User: The target is a plasmid stabilization protein from Coriobacteriia.

Target sequence: MGRVMTTLKPVYRPRASYDIESVVAYIGHVLDSPNAARAWYEQMKGAVSLLCQNPDLGRPFEDDRLALKDRRSFLVGKYRLFYSYSADTLTVWRVVHTSQDMDDYALVDLVD

Starting minibinder: MKGLSKKEKKKLDIVGFFVFLRIAKWGRKQGMSDEQIRELVEEKKKKANPKQKLVYQFMLESFPLYMKYFDQVMDILGQ

Predicted structure:
């Protein structure tokens, strides 16, 4: 059965936007690699664009503790983008490091 | 930061810069000058618990460099 493929519109949740800013800040400042930070940001935007055209490319992600059934993940460098989609929208929920503890920036919630 | 190991300073720098990003971004959105942003960090430090005071003090000691890095991050993000 053929399906009409439409390009989804990306929507970033506030936490995802914060995650992305934090990744750029980490690579650019902490790793002192501003060119790499810029390259990663462009790669991330390209990945979102690709997913908006092909939303099933990411791996299904389930977490029984969080009751999440319709989430998917997609690898962007060393970071994993968590998203879901509907009929016309692709929602980016989080961007987190695949193997590193990014918990240091989670302390921000306790300060502000 | 006197008396802190290299590892402790690195941890403060990571946490400090992430917190600083939020403060500076909000301050710039309000039209604050760099000095007004510094004063905001001073005010937050006064109300902070001891652990948070250390973070804010590190921000103040790093302030010129943190503003430079903040501008760099915003440039990359197109903001």
């Amino acid at each position: 059965m053929g399906r009409v493929m439409t390009t989804l519109k990306p929507v970033y949740r506030p936490r995802a936007s914060y995650d992305i800013e934090s990744v750029v800040a980490y690579i650019g400042h902490v790793l002192d690699s501003p060119n790499a930070a810029r390259a990663w940001y462009e790669q991330m935007k390209g990945a979102v664009s690709l997913l908006c055209q092909n939303p099933d490319l990411g791996r299904p992600f389930e977490d029984d503790r969080l009751a999440l059934k319709d989430r998917r993940s997609f690898l962007v460098g060393k970071y994993r983008l968590f998203y879901s989609y509907s009929a016309d929208t692709l929602t980016v929920w989080r961007v987190v490091h695949t193997s590193q503890d990014m918990d240091d920036y989670a302390l921000v919630d306790l300060v502000d | 930061m006197k008396g802190l190991s290299k590892k402790e300073k690195k941890k403060l720098d990571i946490v400090g810069f992430f917190v600083f990003l939020r403060i500076a971004k909000w301050g710039r959105k309000q039209g604050m000058s760099d000095e007004q942003i510094r004063e905001l960090v001073e005010e937050k430090k006064k109300k902070a618990n001891p652990k948070q005071k250390l973070v804010y003090q590190f921000m103040l000691e790093s302030f010129p460099l943190y503003m430079k890095y903040f501008d760099q991050v915003m440039d990359i993000l197109g903001q």

Advisor: All structures and binding effects here are model predictions, so experiments might show something different.

User: What does changing the binder's Ile14 to Asn do?

Advisor: It is predicted to leave binding about the same. Either side chain at this helix 1 position rests against the target's Val30. The starting design remains the running best.

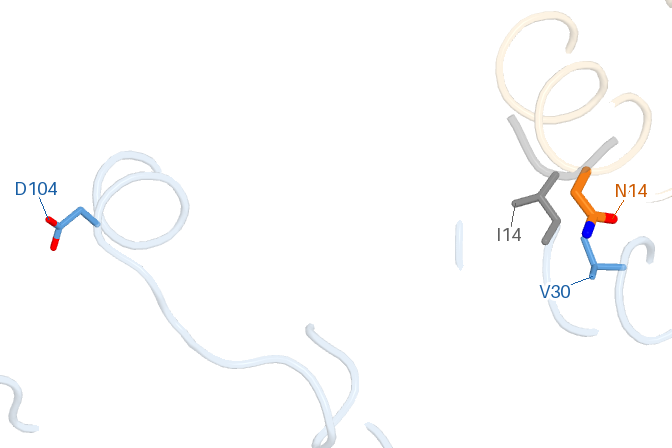
Ile14 to Asn, with the old side chain gray, the new one orange, and target Val30 and Asp104 blue. Here and below, any dashes link polar atoms that lie close in one sampled model; the discussion ignores those that don't recur across predictions.

User: What about Leu21 to Ile with Lys25 to Tyr?

Advisor: This helix 1 pair is predicted to weaken binding and is dropped. Tyr25 loses lysine's salt bridge to target Glu21, and Ile21 no longer grazes that glutamate. The lost charge pairing may contribute, but neither substitution is tested alone.

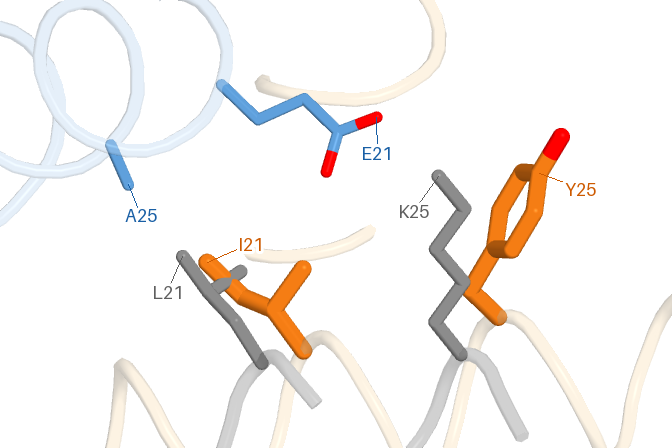
Leu21 to Ile and Lys25 to Tyr, with target Glu21 and Ala25.

User: And Lys11 to His with Gln52 to Leu?

Advisor: The computed effect is neutral, and neither is kept. These positions, in helices 1 and 3, have no stable target contact before or after.

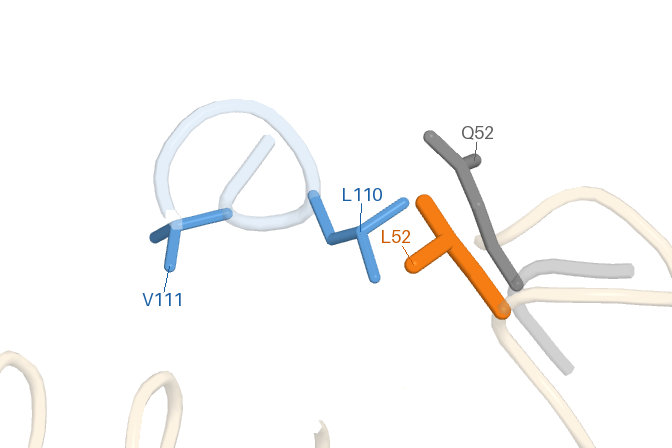
Gln52 to Leu, with target Leu110 and Val111.

User: How do Val15 to Met and Leu77 to Met fare?

Advisor: Predicted binding hardly changes, so the running best stays. In helix 3, Met77 keeps leucine's contacts with target Glu21, Val24 and Tyr41 and adds Ile20, without evident benefit. Position 15, in helix 1, makes no lasting contact.

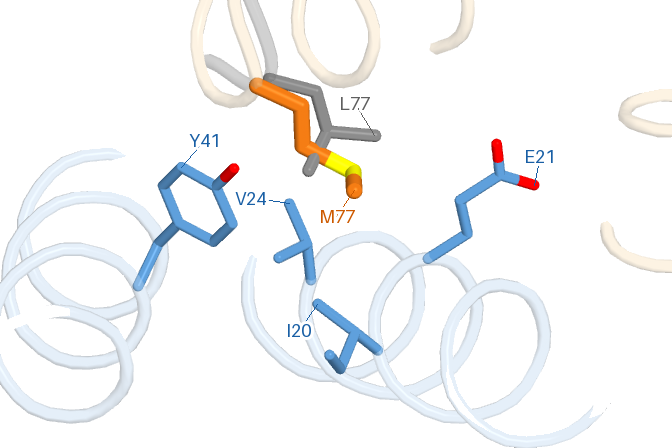
Leu77 to Met, with target Ile20, Glu21, Val24 and Tyr41.

User: What about Val15 to Ile alone?

Advisor: It too is computed to be neutral and is left behind. Isoleucine engages the target no more than valine does, while binder Phe18 loses contact with target Ser22.

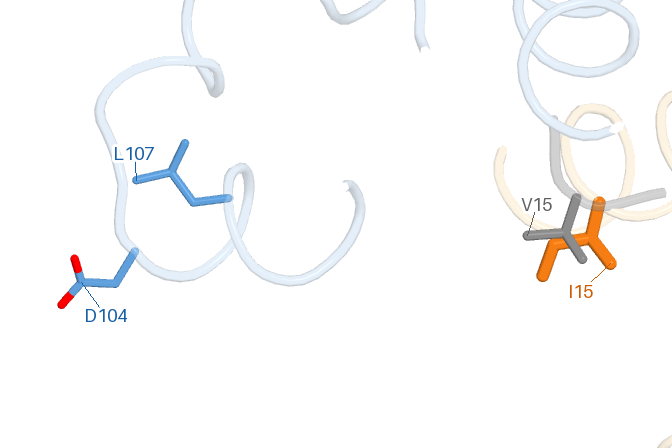
Val15 to Ile, with target Asp104 and Leu107.

User: What happens with Arg22 to Glu and Tyr69 to Phe?

Advisor: Binding is predicted to stay similar, and neither is adopted. In helix 1, Glu22 gives up arginine's contact with target Tyr18 and sits near the like-charged target Glu21. In helix 3, Phe69 still leans on target His29, suggesting that tyrosine's hydroxyl is dispensable.

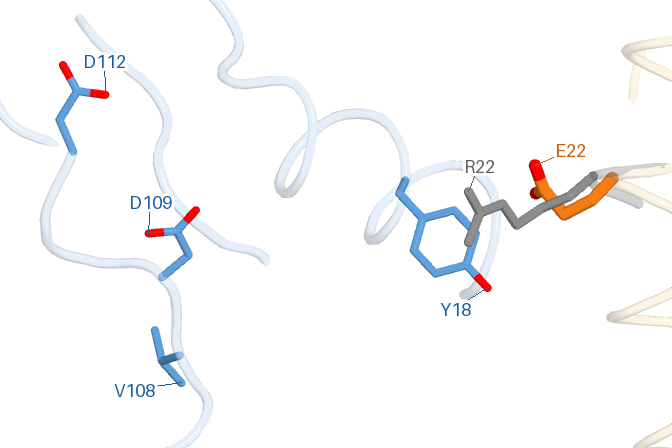
Arg22 to Glu, with target Tyr18, Val108, Asp109 and Asp112.

User: And Val73 to Ile?

Advisor: This substitution is predicted to strengthen binding and becomes part of the running best. Valine in helix 3 touches target Ala25, whereas isoleucine also reaches Val24. Its extra carbon probably covers this hydrophobic patch more fully.

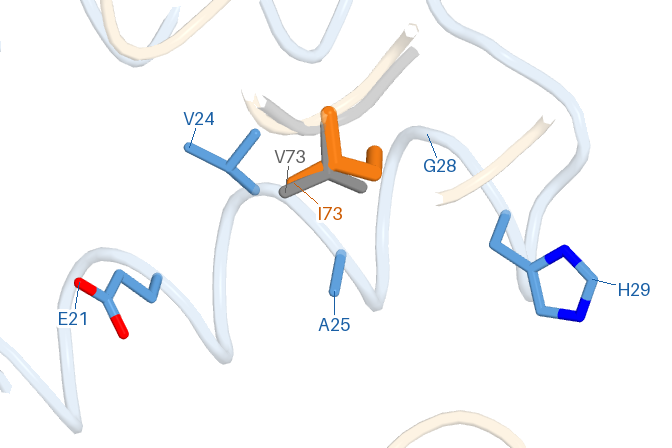
Val73 to Ile, with target Glu21, Val24, Ala25, Gly28 and His29.

User: What do Phe17 to Leu and Phe18 to Asn do?

Advisor: Together they are computed to be strongly unfavorable and are discarded. In helix 1, Leu17 preserves the contacts with target Ala25 and His29. Asn18 trades the ring's packing against target Ser22, Ala25 and Tyr26 for a hydrogen bond to Ser22. That looks like a poor exchange, though Leu17 may share responsibility.

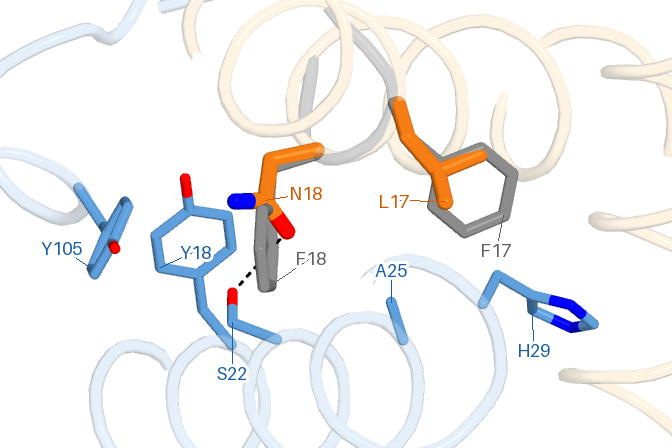
Phe17 to Leu and Phe18 to Asn, with the old binder overlaid on the new pose and target Tyr18, Ser22, Ala25 and His29 shown.

User: How about Phe58 to Met?

Advisor: It is predicted to weaken binding, so Phe58 stays. Neither side chain at this helix 3 position steadily touches the target, and binder Tyr69 gains a hydrogen bond to target Asp32. The contacts do not explain the decline.

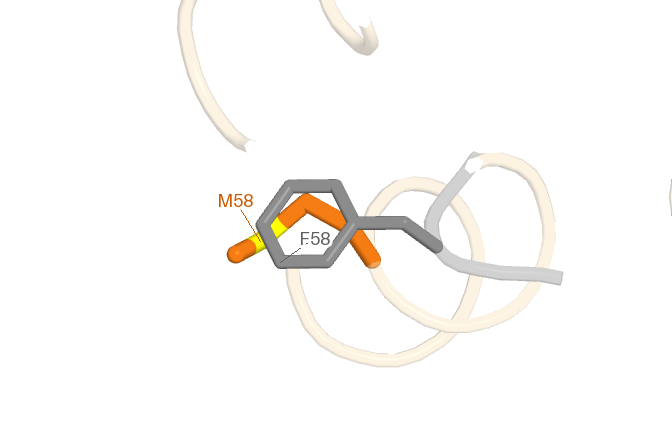
Phe58 to Met, with no target residue near enough to show.

User: This step combines Lys10 to Arg and Tyr69 to Ser. What happens?

Advisor: The pair is predicted to strengthen binding greatly, and both join Ile73 in the running best. Ser69 keeps contact with target His29 and adds a hydrogen bond to it, while binder Leu65 now meets that histidine too. In helix 1, Arg10 loses lysine's faint contact with target Val30. The smaller serine may let helix 3 settle around His29, but the two effects are not separated.

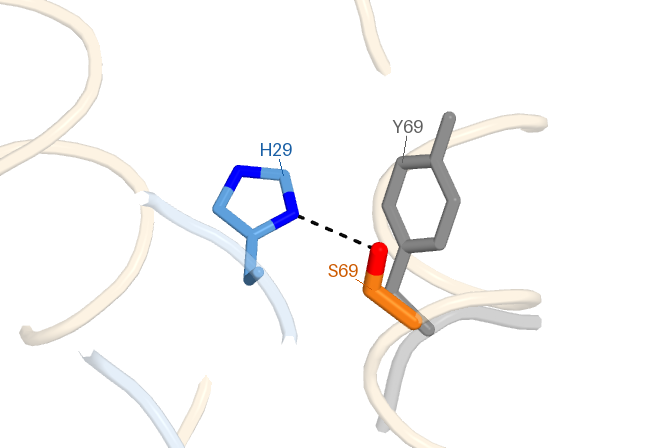
Tyr69 to Ser, with target His29.

User: What about Trp26 to Phe?

Advisor: No appreciable change is predicted, and Trp26 stays. Neither ring at this helix 1 position has a persistent target contact.

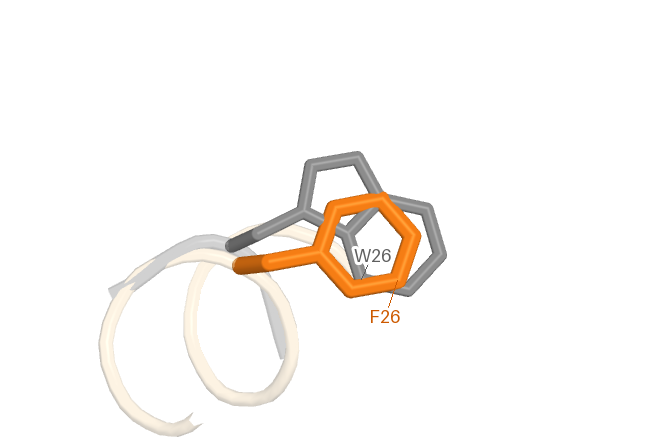
Trp26 to Phe, with no target residue within drawing range.

User: What does Phe58 to Met do on the current running best?

Advisor: Here it is computed to be neutral and is not kept. It still lacks stable target contact, so its earlier cost may depend on the surrounding sequence.

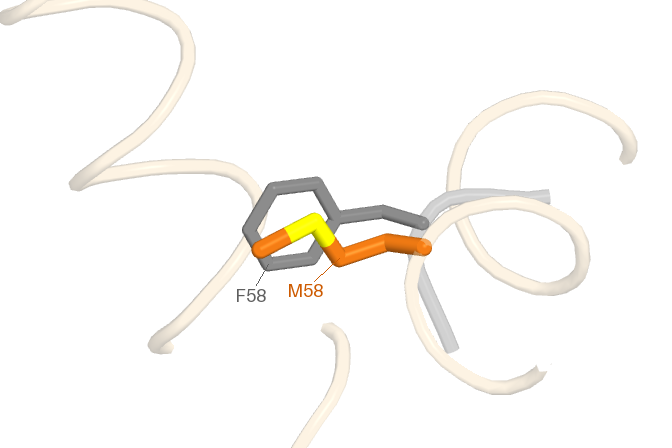
Phe58 to Met, with no target residue close enough to appear.

User: And Phe58 to Met together with Ser69 to His?

Advisor: This is computed to be highly unfavorable and is rejected. No reliable bound arrangement emerges, so the new contacts are unknown. Since Met58 alone is neutral here, His69 is the likelier cause, perhaps because it disrupts the fit and hydrogen bond that serine has with target His29.

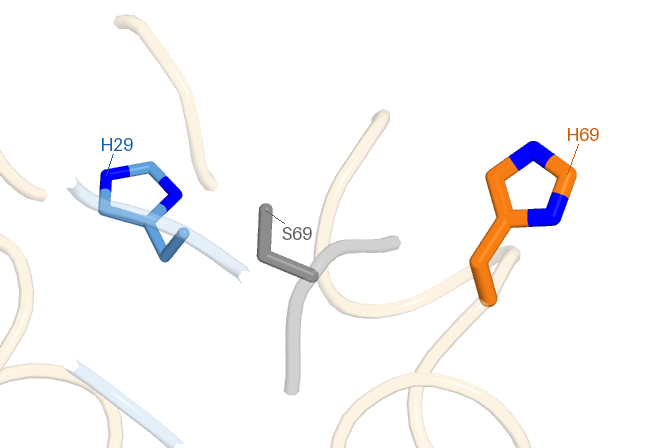
Ser69 to His, with the variant overlaid on the earlier pose beside target His29.

User: How do Phe17 to Lys and Arg22 to Leu fare?

Advisor: They are predicted to weaken binding sharply and are dropped. Lys17 still touches target His29 and hydrogen bonds to its backbone, but binder Asp13, Leu65 and Tyr66 all lose their hold on that residue. Leu22 loses a glancing contact with target Tyr18. Disruption around His29 is a plausible cause, though neither substitution is isolated.

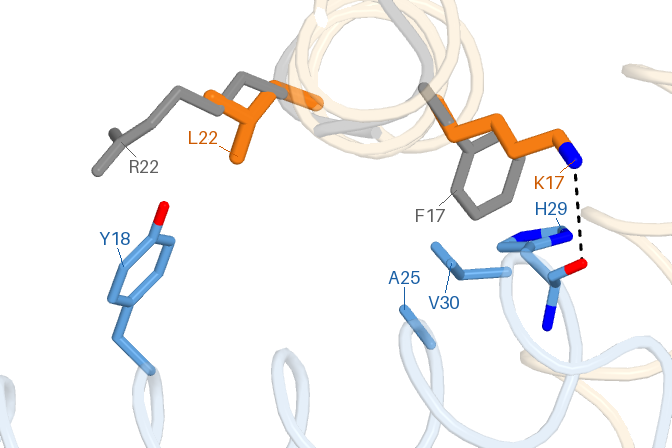
Phe17 to Lys and Arg22 to Leu, with target Tyr18, Ala25, His29 and Val30.

User: What about Leu65 to Lys?

Advisor: Predicted binding holds level, and Leu65 is retained. Lysine also lies against target His29 from helix 3, presumably using its hydrocarbon stretch in place of leucine's.

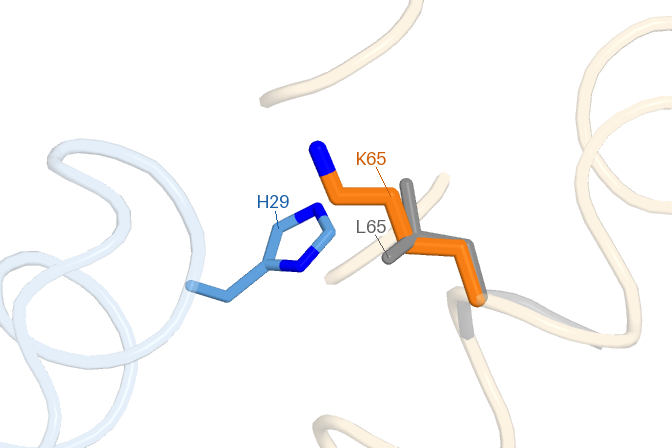
Leu65 to Lys, with the old binder overlaid on the new pose beside target His29.

User: And Lys25 to Thr with Asp75 to Glu?

Advisor: This step is computed to be neutral and is not carried forward. In helix 3, Glu75 preserves the salt bridge to target Arg38. Thr25 loses the bridge to target Glu21, while binder Leu21 settles against that glutamate. The bridge thus seems dispensable here, so its loss may not fully explain the earlier Tyr25 result.

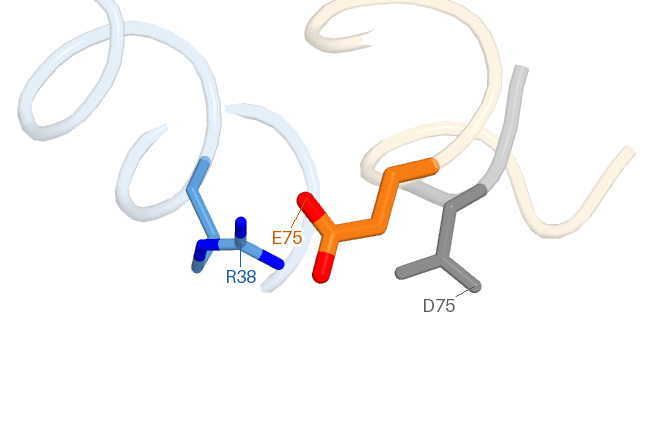
Asp75 to Glu, with target Arg38.

User: What does Phe17 to Arg do?

Advisor: It is predicted to weaken binding greatly, so Phe17 stays. Arg17 touches and hydrogen bonds to target His29, and binder Arg10 and Arg22 gain polar contacts. However, binder Leu65, Tyr66 and Ser69 stop packing against His29. The new bonds apparently cannot replace that snug enclosure.

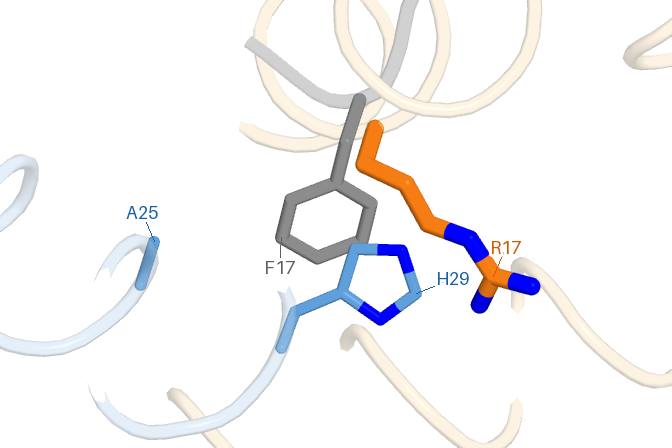
Phe17 to Arg, with target Ala25 and His29.

User: How about Phe17 to Tyr with Phe18 to Ile?

Advisor: The combination is computed to be unfavorable and is set aside. Tyr17 keeps target His29 and adds Ala25. Ile18 keeps target Ser22 and reaches target Tyr18, but loses Ala25 and Tyr26. A branched side chain may cover this surface less well than a flat ring, although either substitution could contribute.

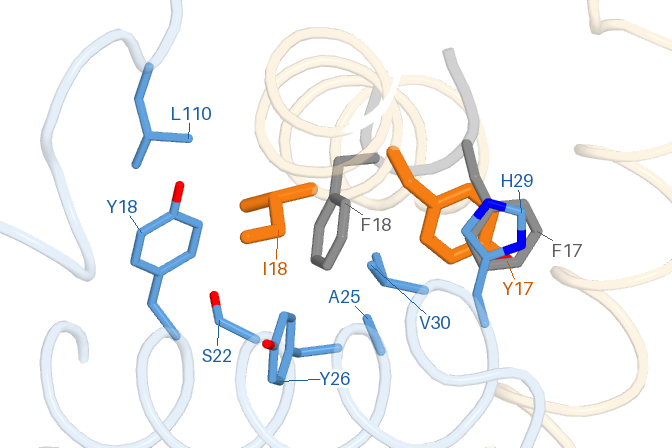
Phe17 to Tyr and Phe18 to Ile, with target Tyr18, Ser22, Ala25, Tyr26 and His29.

User: And Ile76 to Asn?

Advisor: This is predicted to weaken binding severely and is not kept. Ile76, in helix 3, nestles among target Val24, Ala37, Arg38 and Tyr41. Asparagine hydrogen bonds to target Arg38 and the Pro34 backbone but packs only against Arg38, probably leaving a largely hydrophobic pocket poorly filled.

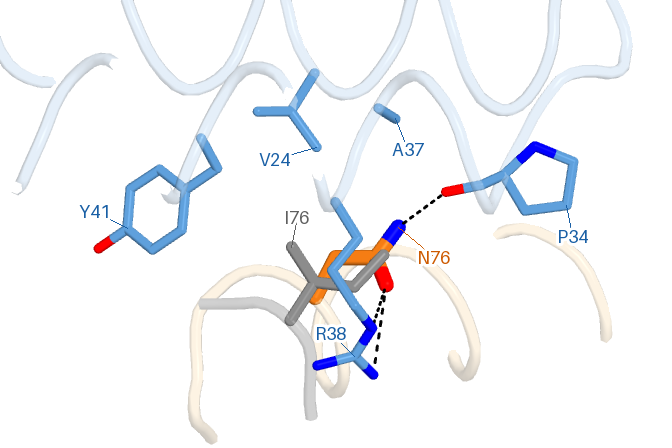
Ile76 to Asn, with target Val24, Pro34, Ala37, Arg38 and Tyr41.

User: Which design is best overall, and what does this target want from a binder?

Advisor: The best carries Lys10 to Arg, Tyr69 to Ser and Val73 to Ile. Together they are predicted to strengthen binding greatly over the start, with a confidently modelled interface.

Final sequence: MKGLSKKEKRKLDIVGFFVFLRIAKWGRKQGMSDEQIRELVEEKKKKANPKQKLVYQFMLESFPLYMKSFDQIMDILGQ

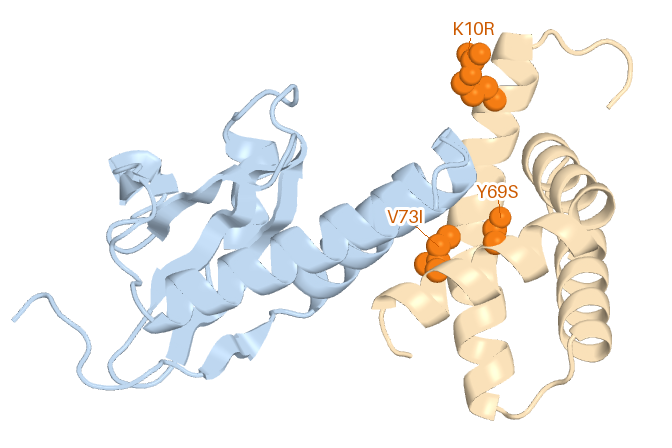
The final complex, with the target pale blue, the binder pale orange and the changed side chains as orange spheres.

The predictions favor hydrophobic coverage of the target's helices: binder Phe18 against target Ser22, Ala25 and Tyr26, Ile73 over target Val24 and Ala25, and Ile76 and Leu77 against target Val24 and Tyr41. They also favor enclosing target His29 with binder Phe17, Leu65 and Tyr66, with hydrogen bonds from Asp13 and the small Ser69, whose apparent benefit is seen only alongside Arg10.

Other binder positions look more tolerant: 65 accepts lysine, 77 accepts methionine, and either acidic side chain at 75 pairs with target Arg38. The predictions argue against a positive charge at 17 and asparagine at 76 and, less directly, against histidine at 69 or losing the ring at 18. At this interface, they favor hydrogen bonds that accompany close packing over those that replace it.